# Side-chain replacements in a nanobody designed against a DUF424 protein

The target, a DUF424 domain-containing protein from Candidatus Woesearchaeota, had this sequence: MKMIVKTHKTHDGRRVIAVCDSEILGKKFEDKGMQLDLSCSFYKGDEKTDEELLEELKRPGSVNIVGEKSIKFFVERGLIDKNSVIRIKNVPHAQCVLMG

The starting nanobody (VHH), 121 residues long, had this sequence: QVQLVESGGGLVQAGGSLRLSCAASGFTGTINLMRWYRQAPGKEREWVAAIFTRLGETYYADSVKGRFTISRDNAKNTVYLQMNSLKPEDTAVYYCNVLGRESSGRLYNYWGQGTQVTVSA

Residues are numbered sequentially along each chain, without an antibody numbering scheme. All structures and outcomes below came from prediction rather than measurement, and real binding may differ.

The site spanned three parts of the target: a helical stretch and adjoining loop from D50 to P60, a helix end and loop from V75 to D81, and the C-terminal strand and tail from C96 to G100. It mixed charged side chains with hydrophobic ones such as L54, L79, L98 and M99. The nanobody addressed the first two parts largely through CDR1, CDR2 and its framework, while CDR3 paired with the strand. Each round was compared with the working design, the best obtained up to that point.

## Round 1: F52L + L99K

F52L + L99K ranked far worse than the starting design, and no reliable complex was predicted. In CDR2, F52 had rested against target L54 and R77, while L99 of CDR3 lay at the edge of target L57, L79 and L98. Removing the ring or bringing a charge near those leucines could each have been responsible.

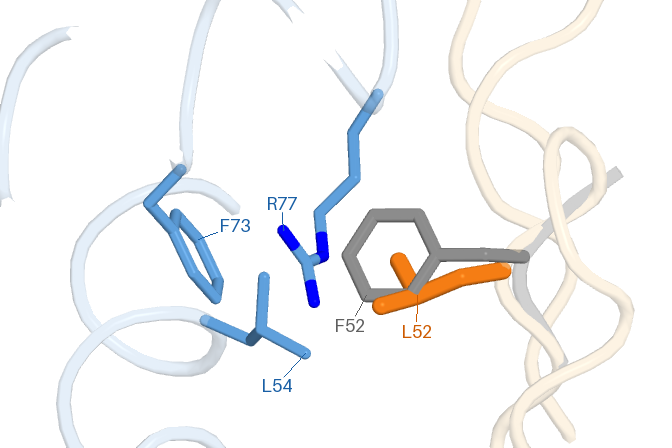
F52L is laid onto the earlier design's pose beside target L54, F73 and R77, with the old side chain gray, the new one orange and target residues blue. Throughout, dashed lines are the polar contacts of just the one model drawn; the text follows the consensus of the predictions, so the two can differ.

## Round 2: Y59R + R106Y

The predicted effect of Y59R + R106Y was strongly negative. Binder Y59, in CDR2, had hydrogen-bonded to target D50 and lain against D50 and E51, and R106 in CDR3 had contacted target M99. Arginine might seem suited to that acidic pair, but the variant had no dependable pose in which to examine it.

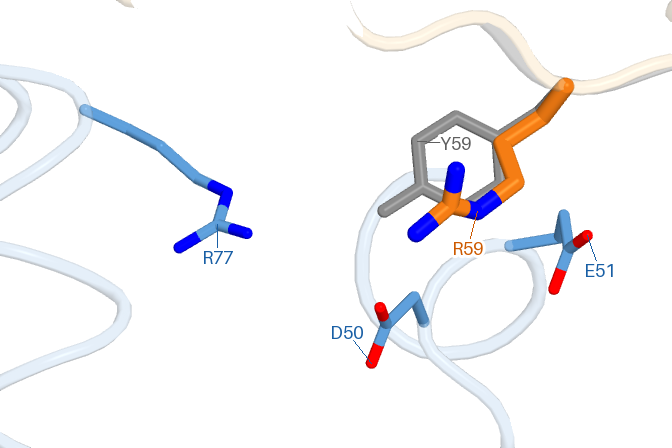
Y59R is superimposed on the earlier pose, with target D50, E51 and R77.

## Round 3: N32D + L33F + R54L

N32D + L33F + R54L was expected to reduce affinity greatly, and its placement on the target was uncertain. N32 in CDR1 had hydrogen-bonded to the backbone of target R77 and G78. Aspartate lacks the amide donor, which may have mattered. Two other contacts were altered at once, however: binder L33 with target L54, and binder R54 with target R77 and G78.

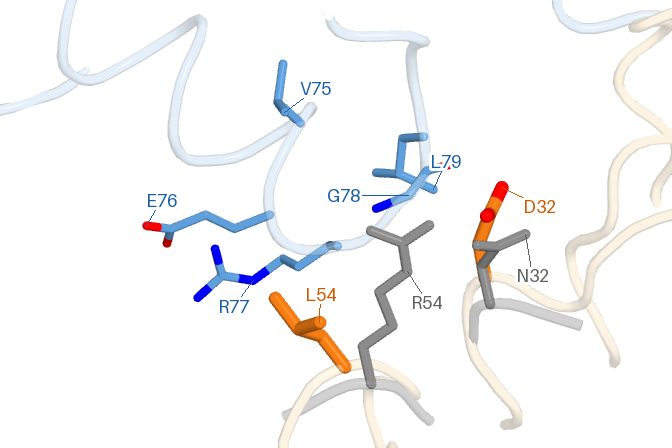
R54L and N32D are laid onto the earlier pose near target V75 to L79.

## Round 4: R35N + R54Y

With R35N + R54Y, the modelled interaction became much weaker and no trustworthy pose emerged. R35 of CDR1 had reached the backbone of target L54 with a hydrogen bond, perhaps too long a span for asparagine. Tyrosine meanwhile put a rigid ring where the flexible binder R54 had met target R77 and G78. The two effects could not be separated.

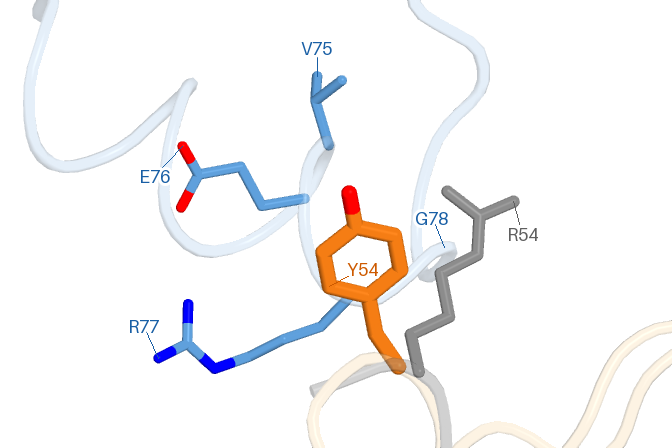
R54Y is shown on the earlier pose with target V75 to G78.

## Round 5: L33F + L107F

L33F + L107F ranked far lower, again without a credible complex. Binder L33 had touched target L54. L107 in CDR3 had leaned on target L79 and L98 while its backbone paired with V97 and M99. Both replacements added bulk, so crowding was plausible at either position, although L33F had now appeared in two variants that lost the pose.

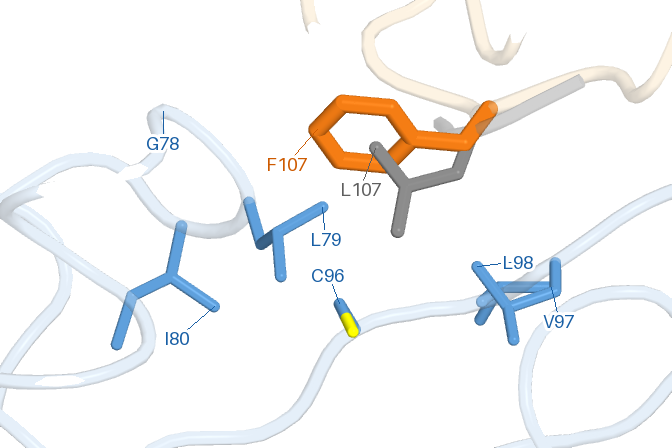
L107F is shown with target G78 to I80 and C96 to L98.

## Round 6: N32V + Y108R + N109F

N32V + Y108R + N109F ranked better and became the working design. At CDR3 position 109, asparagine had hydrogen-bonded to the backbone of target L57, K58 and G100. Phenylalanine instead spread across target K58, R59, P60, L98, M99 and G100, and formed a backbone bond with M99.

Binder V32 gave up the asparagine's hydrogen bonds but lay against target G78 and L79, and R108 retained the tyrosine's contact with target M99. Broader nonpolar contact may have outweighed the lost polar bonds, though no single replacement could be credited.

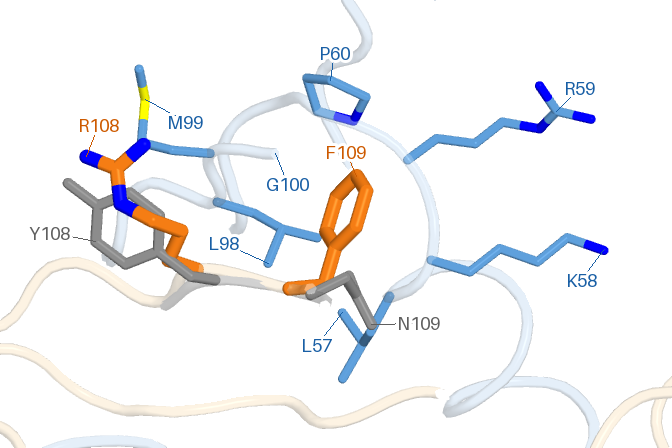
N109F and Y108R are shown with target L57 to P60 and L98 to G100.

## Round 7: L33I + Y59R + R106K

Against the new working design, L33I + Y59R + R106K had a large negative predicted effect. Binder R59 formed a salt bridge with target D50, but it also approached the like charge of target R77 and lost the tyrosine's packing against D50, E51 and L54. The salt bridge may have been poor compensation. Binder I33 only grazed target L79, K106 lay against target M99, and binder R35 lost its bond to the target L54 backbone.

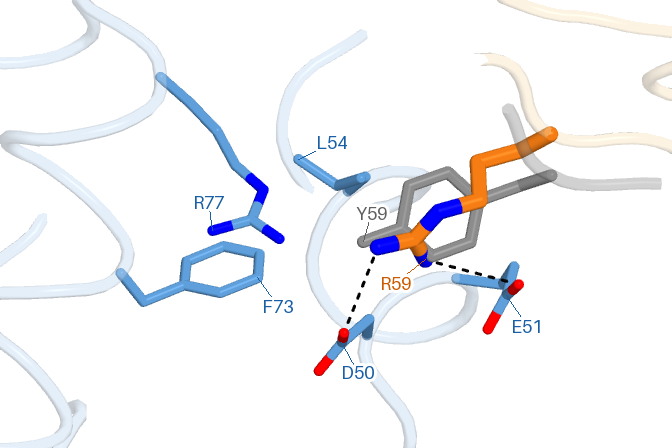
Y59R is shown among target D50, E51, L54, F73 and R77.

## Round 8: Y59R + F109S

The modelled interaction weakened sharply with Y59R + F109S, leaving the pose unresolved. This pair removed aromatic rings from separate parts of the interface, one over target D50, E51 and L54, the other between target K58 and the C-terminal tail. Serine could offer little of the surface that phenylalanine had provided.

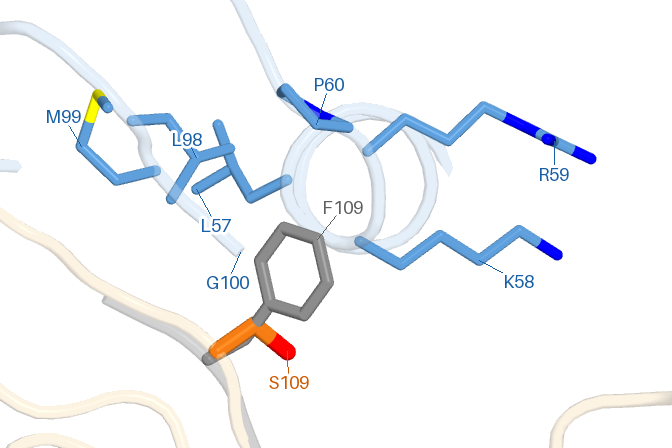
F109S is laid onto the earlier pose beside target L57 to P60 and L98 to G100.

## Round 9: Y59L + L107G

Y59L + L107G ranked much worse. Binder L59 only brushed target E51 and L54 and could not hydrogen-bond to D50. G107 preserved the backbone pairing with target V97 and M99 but had no side chain to cover L79 and L98. Strand pairing alone therefore seemed insufficient when packing was lost at both positions.

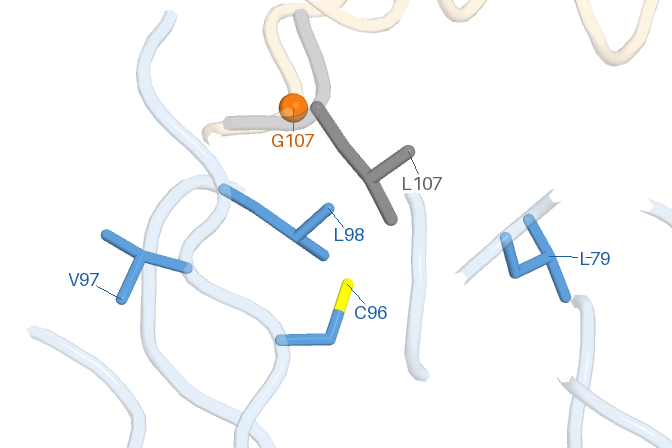
L107G is shown with target L79, C96, V97 and L98.

## Round 10: V32N + L33F + G105Y

A large drop in affinity was expected from V32N + L33F + G105Y, for which no convincing complex was found. Binder position 32 reverted from the valine that had contacted target G78 and L79, and G105 in CDR3, which had skimmed target C96, acquired a large ring. Every variant containing L33F had lost its pose, suggesting limited room near target L54, although that replacement was never tested alone.

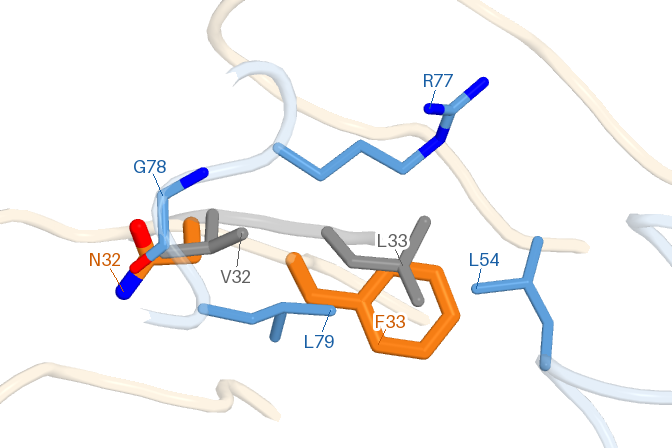
V32N and L33F are shown with target L54, R77, G78 and L79.

## Round 11: Y59F + R101S + L107I

Y59F + R101S + L107I ranked far lower despite preserving much of the packing. Binder F59 still covered target D50, E51 and L54, and I107 kept the leucine's contacts. What disappeared was the tyrosine's hydrogen bond to target D50, together with the hold of CDR3 R101 on the target G78 backbone and I80. These losses may have contributed, and a new backbone bond from binder G105 to target V97 did not offset the decline.

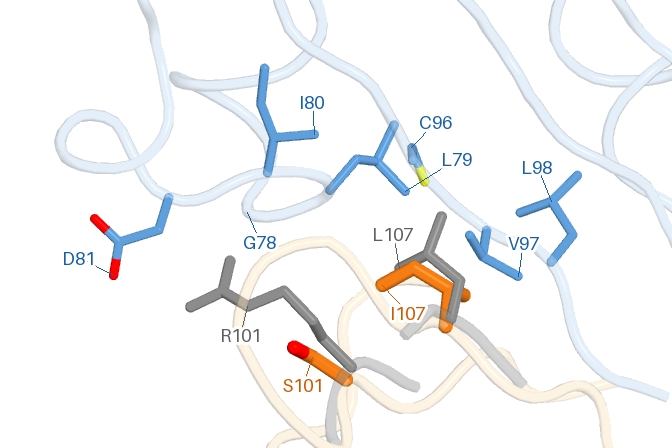
L107I and R101S are shown with target G78 to D81 and C96 to L98.

## Round 12: L33V + R35K + F109V

For L33V + R35K + F109V, the predicted effect was heavily negative. All three side chains became smaller. Binder V33 made no consistent contact, and K35 bonded to the backbone of target L54 but no longer to L57. V109 touched only target K58 and lost the backbone bond to M99. This was the most extensive loss, consistent with a need for a broad side chain there.

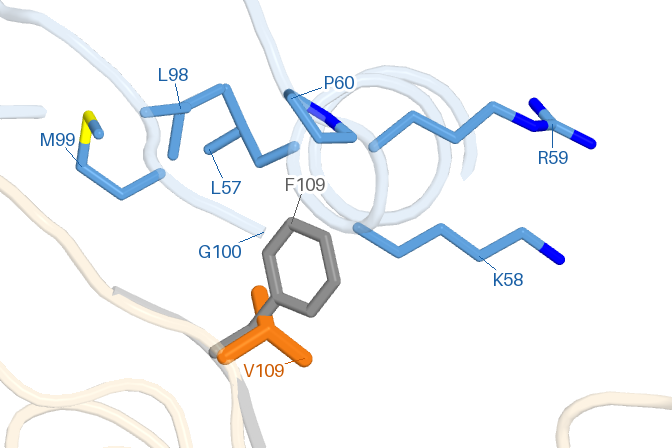
F109V is shown with target L57 to P60 and L98 to G100.

## Round 13: V32L + G56D + E102D

V32L + G56D + E102D made the modelled interaction much weaker. Binder L32 met target G78 and L79 just as valine had, and neither position 56 in CDR2 nor 102 in CDR3 held a lasting contact before or after. Elsewhere, binder R54 lost a bond to the target V75 backbone and L107 lost its pairing with target V97. An indirect shift of the loops was possible, but the replaced residues' contacts did not explain the result.

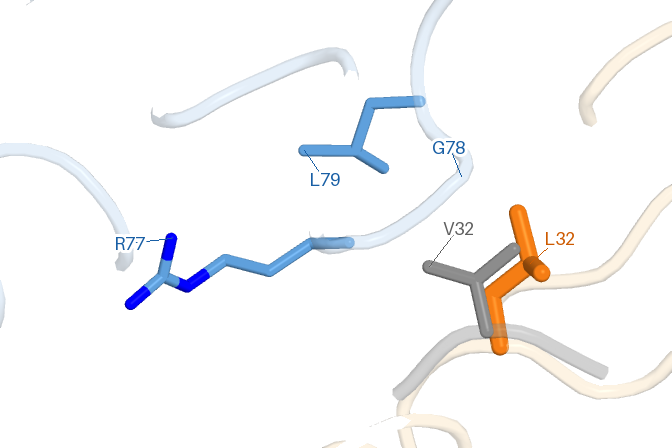
V32L is shown beside target R77, G78 and L79.

## Round 14: R35L + R106A

R35L + R106A was expected to enhance affinity and was carried into the working design. Binder L35 exchanged the arginine's hydrogen bonds to the target L54 and L57 backbone for packing against K58. Framework W47 also settled against that lysine, and binder L33 against target L54, although framework Y37 lost its contacts with target E55 and K58.

Binder A106, like the arginine before it, only skirted target V97 and M99. Leucine may have suited the lysine's hydrocarbon stem while removing a nearby positive charge, but the gain belonged to the pair.

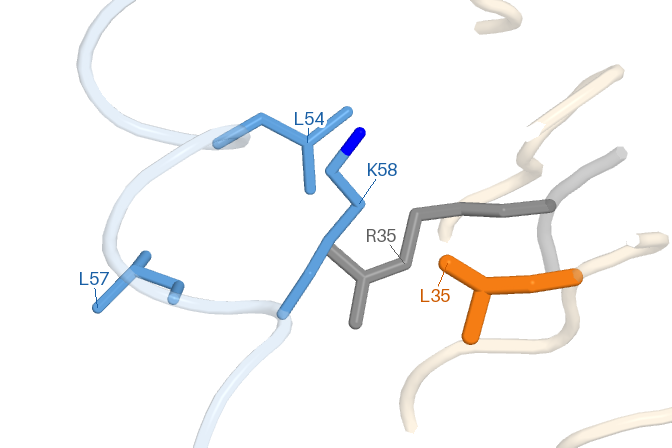
R35L is shown with target L54, L57 and K58.

## Round 15: L33M + A50Y + A106V

L33M + A50Y + A106V ranked far worse than the updated working design. Binder M33 lost touch with target L54. In CDR2, Y50 reached target K58, whereas the alanine had only edged L54, and binder L35 lost its own contact with that lysine. The ring may thus have displaced existing packing. Binder V106 gained contact with target M99, but binder Y59 came away from target D50.

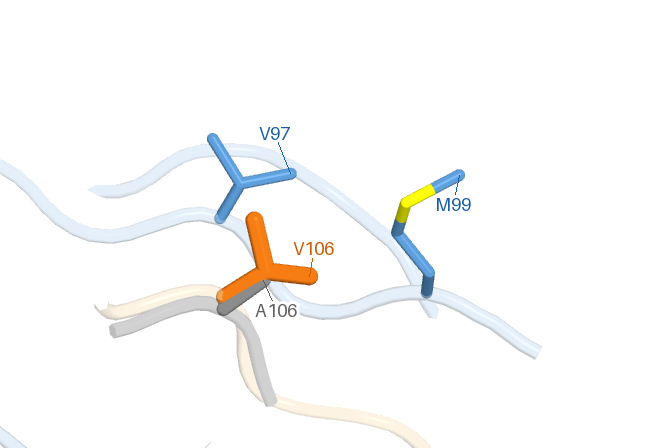
A106V is shown with target V97 and M99.

## Round 16: E57R + Y59I + R101K

E57R + Y59I + R101K was expected to reduce affinity severely, and the complex could not be placed reliably. Binder E57, in CDR2, had formed a salt bridge with target R77, despite lying near the acidic D50. Reversing its charge probably introduced repulsion from R77. The variant also removed the ring at binder position 59 and shortened R101, which had reached the target G78 backbone and D81.

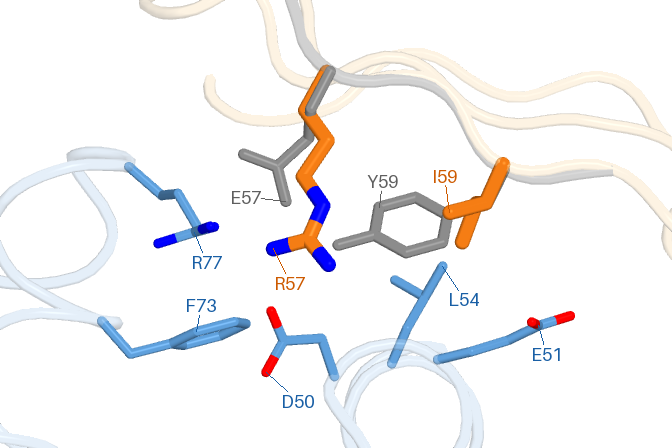
Y59I and E57R are laid onto the earlier pose with target D50, E51, L54, F73 and R77.

## Round 17: L35R + F109Y

Combining L35R + F109Y produced a much lower ranking. Binder R35 regained its bond to the target L54 backbone, but neither it nor W47 now contacted target K58, and binder L33 parted from target L54. Y109 kept the phenylalanine's contacts, extended them to target L98 through G100, and hydrogen-bonded to the K58 backbone. The contacts thus pointed more toward the restored arginine, in agreement with round 14, although a cost from the added hydroxyl could not be excluded.

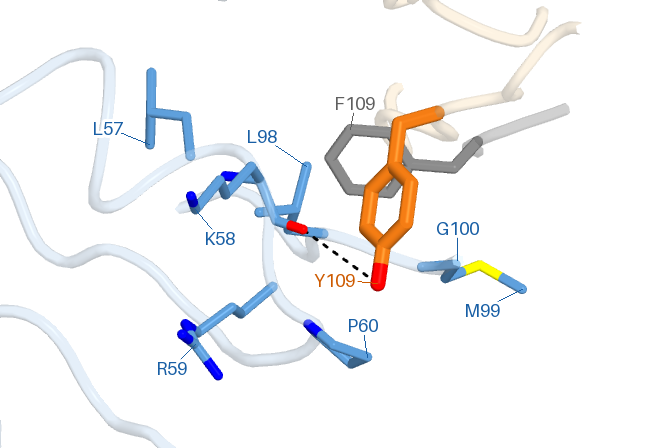
F109Y is shown with target L57 to P60 and L98 to G100.

## Round 18: E102I + S104N + L107F

The modelled interaction became stronger with E102I + S104N + L107F, and all three CDR3 replacements were retained. Binder I102 lay against target M99, giving a nonpolar contact where glutamate had made no stable one. N104 lightly touched target D81, which serine had not reached. F107 maintained the packing against target L79 and L98 and the backbone pairing with V97 and M99, while binder G105 gained a backbone bond to V97.

Closer engagement of the strand may have outweighed the loss of binder R101's bond to target G78. L107F was evidently tolerated here, which cast further suspicion on L33F in round 5, though the surrounding sequence differed.

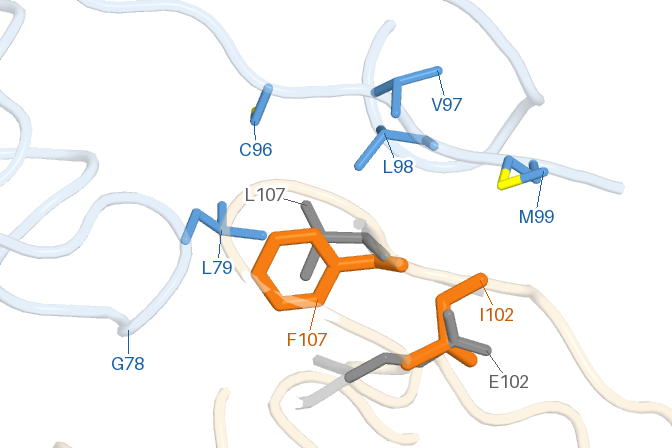
L107F and E102I are shown with target G78, L79 and C96 to M99.

## The resulting design

The best design carried N32V + R35L + E102I + S104N + R106A + L107F + Y108R + N109F. It ranked far higher than the starting nanobody, and its interface was predicted with confidence.

Its sequence was: QVQLVESGGGLVQAGGSLRLSCAASGFTGTIVLMLWYRQAPGKEREWVAAIFTRLGETYYADSVKGRFTISRDNAKNTVYLQMNSLKPEDTAVYYCNVLGRISNGAFRFYWGQGTQVTVSA

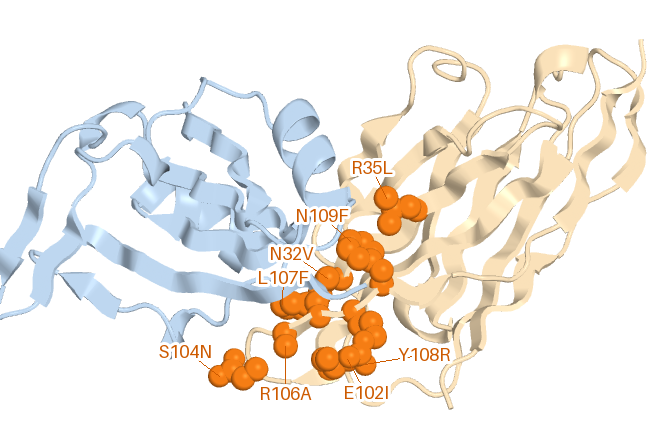
The whole final complex is shown with the target pale blue, the binder pale orange and side chains that differ from the start as orange spheres.

## What the predictions favor at this site

Because replacements were always tested in groups, preferences at single positions remain inferences. Along the target's C-terminal strand, the predictions favored backbone pairing from binder positions 105, 107 and 109, supported by hydrophobic side chains. These were leucine or phenylalanine at 107 over target L79 and L98, isoleucine at 102 against target M99, and phenylalanine at 109 across target K58 to P60. Binder L99 and R108 added contacts with target L98 and M99, respectively.

On the helices, the favored binder residues were leucines at 33 and 35 against target L54 and K58, W47 beside K58, and F52 over target L54 and R77. Binder E57 supplied a counter-charge to R77, Y59 covered target D50, E51 and L54, R54 bonded to the target V75 backbone, and V32 sat against target G78.

The predictions argued against replacing binder Y59 or L33, since every variant that did so ranked far lower. They also disfavored combinations that put small residues at binder 107 or 109, a large ring at 50, or a positive charge at 57. Overall, they favored continuous nonpolar packing around the paired strand and target K58, even at the cost of some side-chain hydrogen bonds.